# Side-chain swaps in a minibinder against CheA

The target was the bacterial chemotaxis protein CheA.

Target sequence: MDDLLREILTEAAESLTTLDVELVKLEKTPDDPALLGNIFRMVHTVKGTCGFLGLPRLEAVAHSAENVLGKFRDGELVVTEHAVSLILESIDRIKDILSELEANEAEPDGDDKGLIDLPHLSGPV

Starting binder: QKKKKKKKRKKMQKEFQKLLKRLESVTGVTKIVERLKKAALAILKKAEDDDDDDDDDIDFFMDSMAFLMRVAKRLINRPEKKQ

All structures and effects on binding described here were computed, and none was measured.

## Helix 3 and the target's acidic patch

The first mutant, R74Q with R78N, was predicted to be deleterious. Both arginines lay on binder helix 3, where R74 formed salt bridges with target E11 and E14, and R78 with target D3 and E7. Neutral amides cannot pair charges with this acidic patch, which may be why the mutant had no reliable pose. The starting design remained the running best.

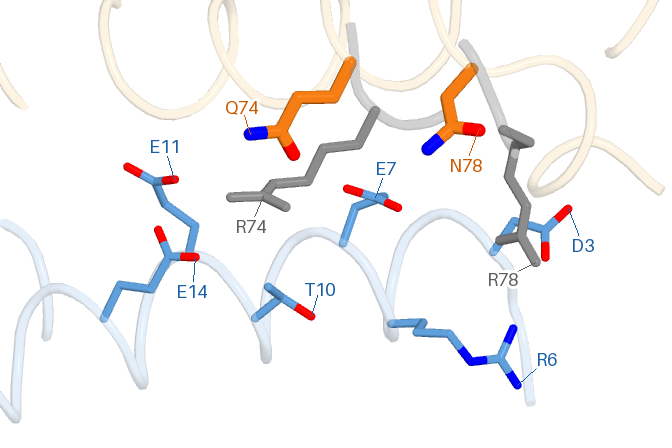
R74Q and R78N near target D3, E7, E11 and E14, with old side chains in gray, new ones in orange and target residues in blue. In every panel, a dashed line is a polar contact in that particular model; the description keeps to bonds found in a majority of the models.

## Around target F52, L4 and R41

With A42Y and D59L, computed binding went up, and both swaps were kept. On binder helix 2, A42 had touched only target F52, whereas the tyrosine also lay against G48 and G51. Glycines leave room for a ring to approach the backbone, a plausible source of the gain. On helix 3, L59 packed against target R41 as the aspartate had. Binder I32 and I43 lost their contacts with target L4 and F52, respectively.

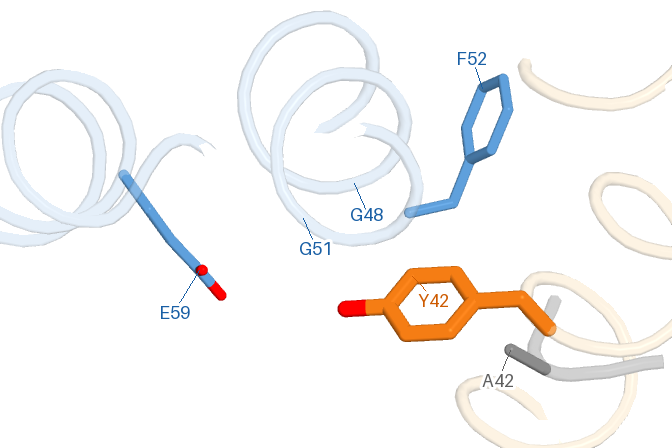
A42Y beside target G48, G51 and F52.

Y42F with L75V scored below the running best and was dropped. The first swap took the hydroxyl off the ring covering target G48, G51 and F52, and the second shortened a helix 3 side chain resting on target D3 and E7. No dependable pose emerged, and the old contacts did not show which change mattered.

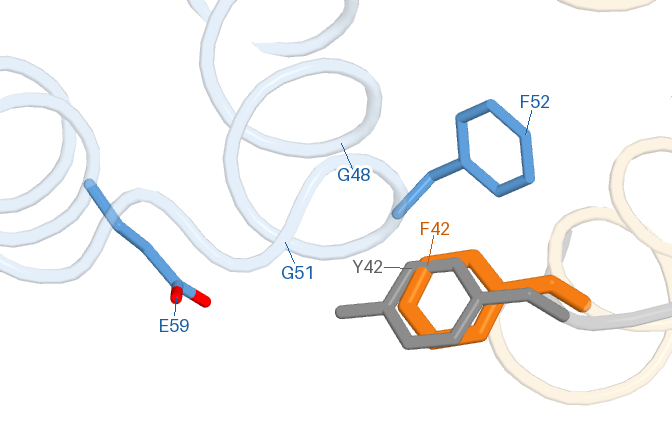
Y42F with target G48, G51 and F52.

L36D with D63A was expected to hurt badly and was rejected. Binder L36, on helix 2, had packed against target L4, while D63, on helix 3, had formed a salt bridge with target R41. The mutant could not be placed with confidence. A carboxylate facing a leucine was a likely liability, although the two swaps were not separated.

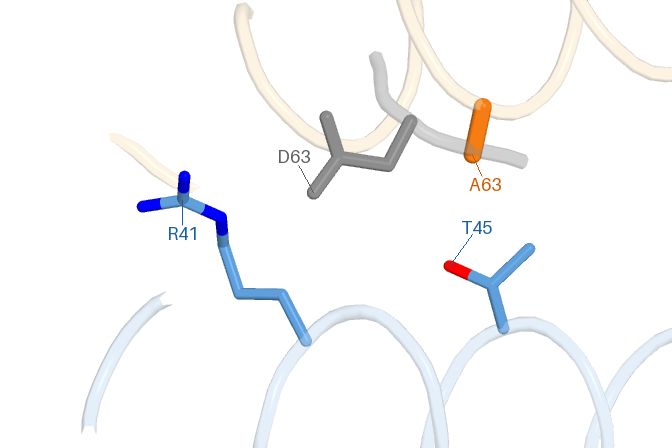
D63A, laid onto the earlier design's pose, near target R41 and T45.

T30V and A39F, both on helix 2, were predicted to be beneficial and were carried forward. Position 30 had no lasting target contact with either residue. A39 had reached only target F52, but the phenylalanine packed against I8 and T49 as well, suggesting that it filled a largely nonpolar space. Binder F60 also picked up contacts with target F40 and R41.

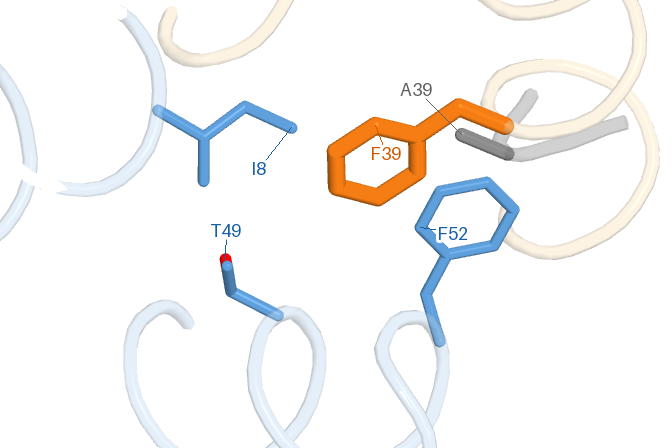
A39F among target I8, T49 and F52.

## The edges of the interface

Computed binding rose again with D63T and P79Y, which joined the running best. T63 still packed against target R41 but gave up the salt bridge, so a negative charge was evidently not required there. Near the end of helix 3, P79 had made no steady contact, whereas the tyrosine packed against target D3 and hydrogen-bonded to it. Binder S64 gained a hydrogen bond to target T45, and binder L75 gained contact with target L4. Removing a proline may also have steadied the helix.

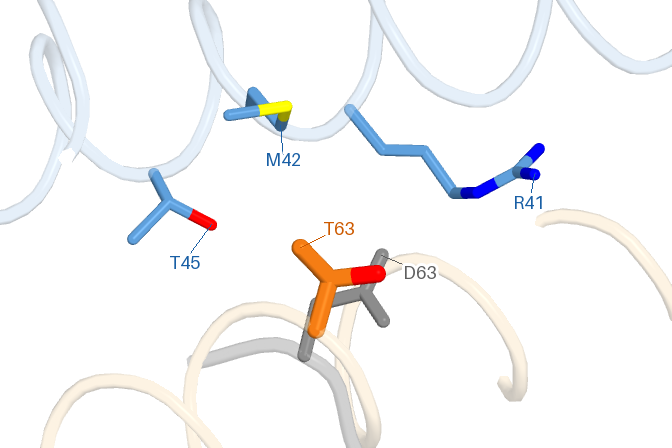
D63T beside target R41, M42 and T45.

The mutant combining I32M, R35G, K46D and D56E scored above the running best and replaced it. On helix 2, M32 only grazed the target, much as the isoleucine had, and G35 lost the arginine's salt bridge to target D2 and most of its packing on L4. Two positions without steady contacts became engaged: D46 hydrogen-bonded to target H44, and E56, on helix 3, paired with target R41. These polar contacts may have outweighed the losses, which included binder F67's contact with target T49.

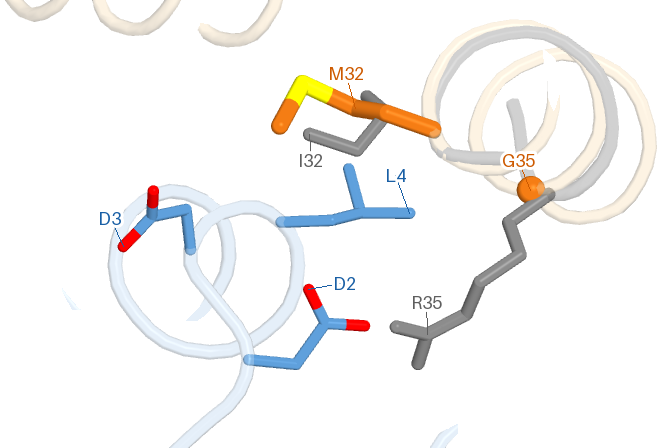
R35G and I32M near target D2, D3 and L4.

K38R with E56Y was predicted to be neutral and was not kept. On helix 2, K38 had packed against target F52, which the arginine merely brushed. Y56 exchanged the salt bridge to target R41 for glancing contacts with F40 and R73. That ion pair therefore seemed less important than its appearance in the previous mutant had suggested.

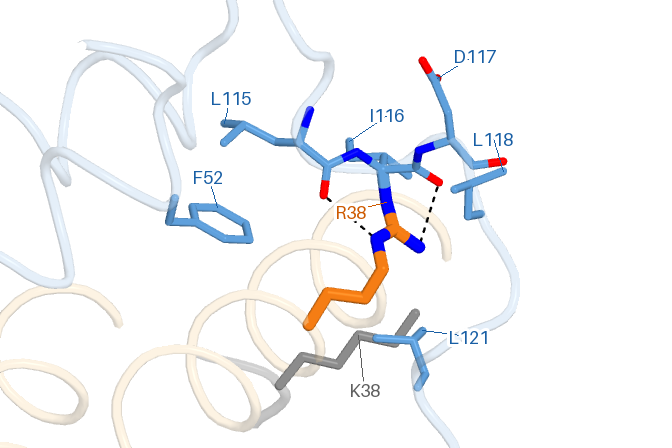
K38R with target F52 and the target segment around L115 to L121.

## Helix 3 opposite target E11

F67R with R74A sent computed binding sharply down. Binder F67 had packed against target E11, A12 and T45, and R74 had formed salt bridges with E11 and E14. The mutant put a charge in place of a central aromatic ring and removed those ion pairs. Either could explain why no credible pose was found, and neither swap was retained.

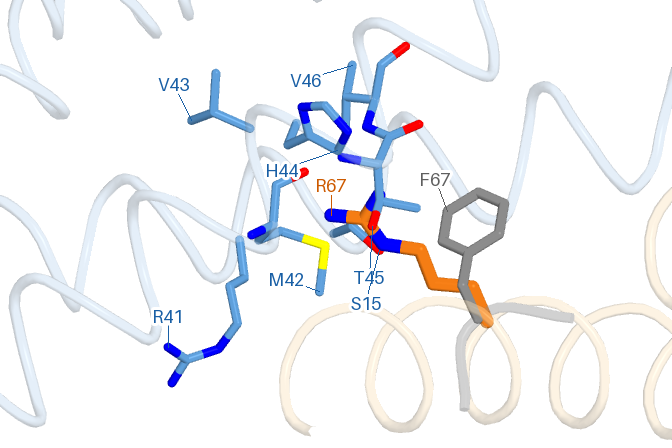
F67R, laid onto the earlier design's pose, near target S15, M42 and T45.

M32Y, F67K, R74Y and R78N together were also predicted to be strongly deleterious and were discarded. Binder M32 had only skimmed target D3 and L4, but the other swaps removed the ring over target A12 and T45 and the arginines facing D3, E7, E11 and E14. The binder's position became uncertain. A lysine at 67, although close to target E11, apparently could not make up for these losses.

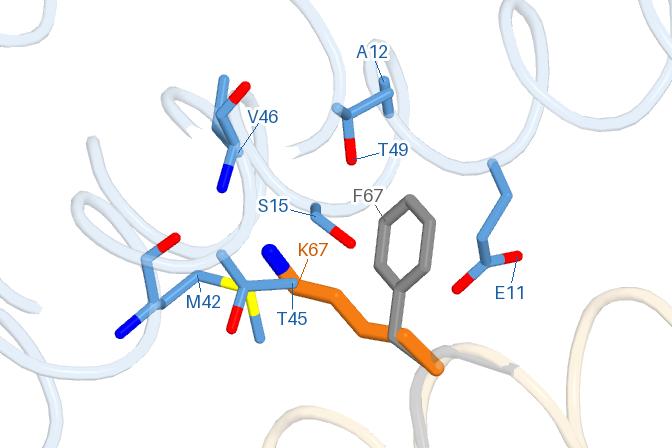
F67K, laid onto the earlier design's pose, with target E11, A12, T45 and T49.

T63M with R70F scored far below the running best, which stayed in place. Binder T63 had fitted against target R41 and M42, and R70 had both packed against target E11 and paired with its charge. With no trustworthy pose, the cause could only be inferred: phenylalanine could not form the salt bridge, and methionine may have been too large for the threonine's site.

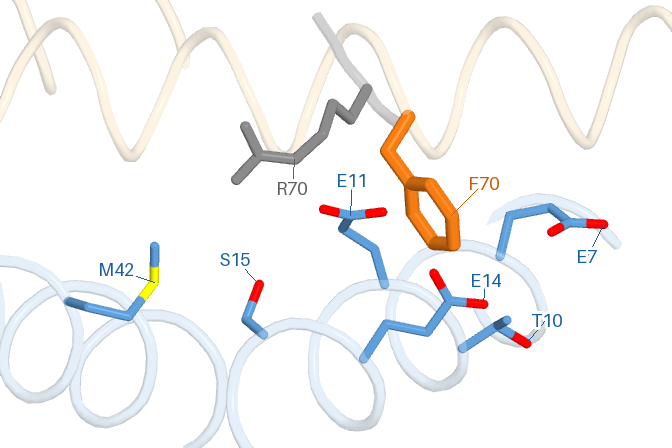
R70F, laid onto the earlier design's pose, near target E11, E14 and S15.

## Contacts along helices 2 and 3

L36I, E56Y, F60Q and L75V left computed binding about the same and were not adopted. I36 kept the contact with target L4, and V75 held on to L4 and E7 but not D3. Y56 packed against target F40 instead of pairing with R41. Binder F60 had covered target F40, R41 and H44; the glutamine kept the latter two and hydrogen-bonded to T45 and the R41 backbone. Elsewhere, binder F67 regained target T49, while Y42 and I43 lost target G51 and G48, respectively. Valine's acceptance at 75 hinted that Y42F had been the costlier half of that earlier pair, though the background differed.

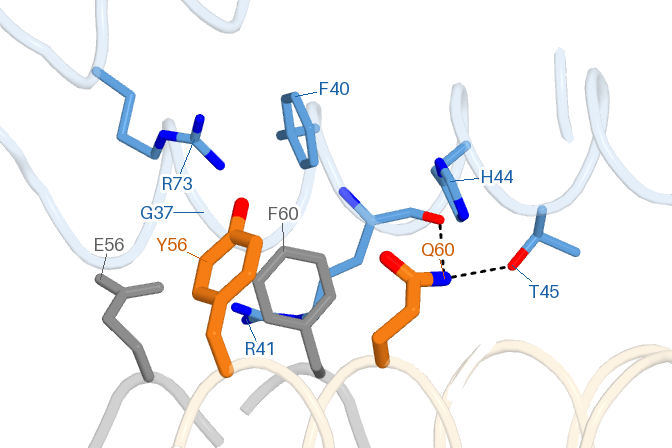
F60Q and E56Y with target F40, R41, H44, T45 and R73.

The combination of L36F, F67S, V71D and L75K was expected to hurt severely and was set aside. All of the original side chains had made packing contacts: L36 with target L4, F67 with E11, A12 and T45, V71 with E7, I8 and E11, and L75 with D3, L4 and E7. No firm pose was obtained. The mutant stripped much of helix 3's nonpolar face, and an aspartate at 71 would probably be repelled by target E7 and E11.

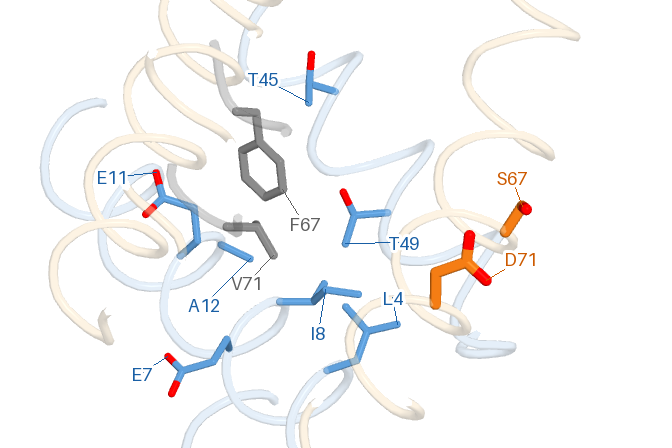
F67S and V71D, laid onto the earlier design's pose, near target E7, I8, E11, A12 and T45.

Computed binding fell steeply with Y42L and T63I, so neither was kept. L42 still touched target F52 but no longer covered G48 and G51, as had been true of the original alanine. I63 kept target R41 but lost M42, and binder R74 stopped packing against target E11. The result fitted a preference for tyrosine over the glycines, although the swap at 63 may have contributed.

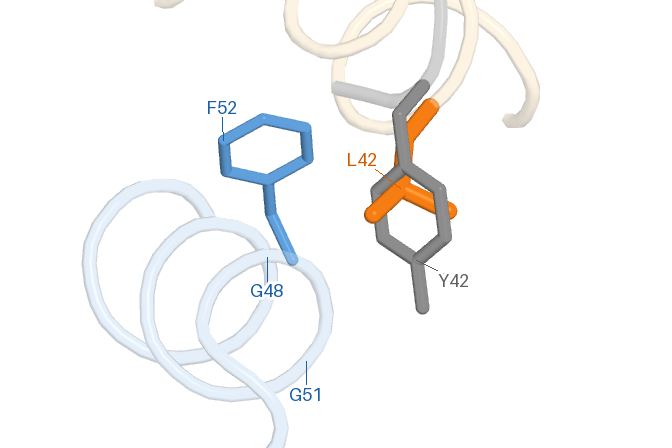
Y42L beside target G48, G51 and F52.

G35K, D55E, F60A and R78K were together expected to help and became the running best. K35 restored the salt bridge to target D2 and the packing on L4 that the original arginine had provided, a possible reason for the gain. Position 55 stayed without steady contact. A60 touched only target R41, giving up F40 and H44, so the ring there appeared dispensable. K78 preserved the salt bridges to target D3 and E7 and, like the arginine, sat near the positive charge of target R6.

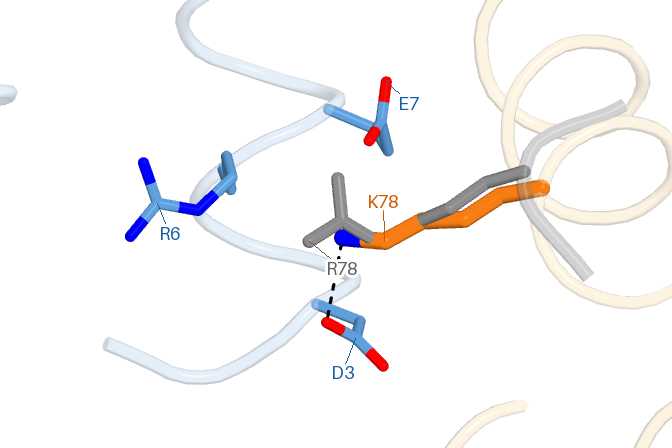
R78K with target D3, R6 and E7.

L36M with R70Y was predicted to be highly deleterious and was rejected. Binder L36 had rested on target L4, and R70 had paired with target E11. The mutant had no well-defined pose. Methionine preserved the nonpolar character at 36, and this was the second aromatic at 70 to accompany a large drop, so suspicion fell mainly on the lost salt bridge.

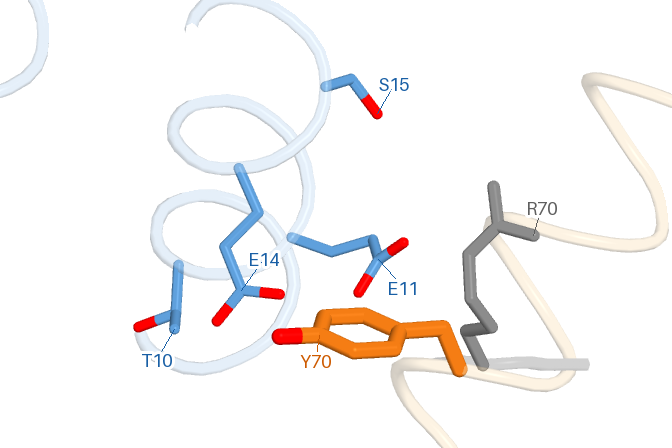
R70Y, laid onto the earlier design's pose, near target T10, E11, E14 and S15.

F39L, Y42D, A60E and F67N scored far below the running best and were not retained. The mutant lost the rings at 39 (against target I8, T49 and F52), 42 (against G48, G51 and F52) and 67 (against E11, A12 and T45), and no convincing pose remained. Any attraction between E60 and the neighbouring target R41 was presumably too small to offset so much lost packing.

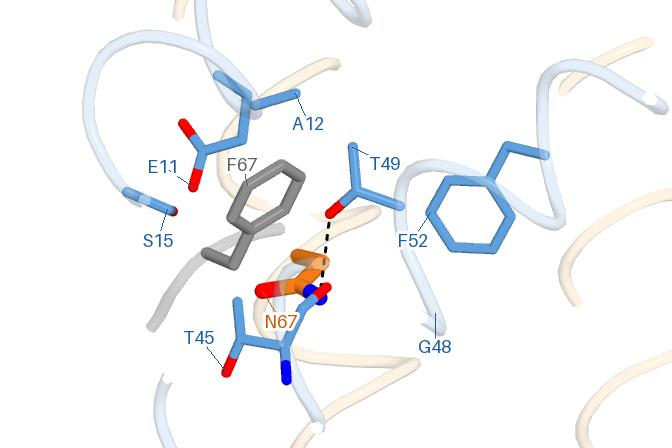
F67N with target E11, A12, T45 and T49.

## The final design

The best design overall carried T30V, I32M, G35K (originally R35), A39F, A42Y, K46D, D55E, D56E, D59L, F60A, D63T, R78K and P79Y. Its computed binding was far above that of the starting design, and its interface was predicted with confidence.

Final binder: QKKKKKKKRKKMQKEFQKLLKRLESVTGVVKMVEKLKKFALYILKDAEDDDDDDEEDILAFMTSMAFLMRVAKRLINKYEKKQ

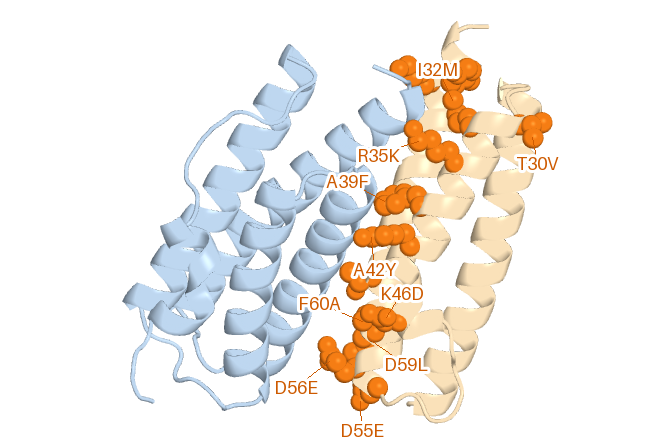
The final complex, with the target in pale blue, the binder in pale orange and side chains that differ from the start as orange spheres.

## What CheA wants from a binder

Because swaps were always made in groups, preferences at single positions remain inferences. The predictions favored an aromatic core: binder F39 against target I8, T49 and F52, Y42 over G48, G51 and F52, and F67 against E11, A12 and T45. Nonpolar side chains at 36, 71 and 75 completed the packing around target L4 and I8.

They also favored positive charges facing the target's acidic residues: R70 and R74 toward E11 and E14, arginine or lysine at 78 toward D3 and E7, and possibly lysine at 35 toward D2. Binder Y79 added a modelled hydrogen bond to target D3. Around target R41, positions 56 and 60 accepted varied side chains, while threonine at 63 fared better than the mutants carrying methionine or isoleucine.

The changes to avoid, on these predictions, were removing the charges at 70, 74 or 78, replacing Y42, putting polar or charged residues at 67, and introducing acids at 36 or 71.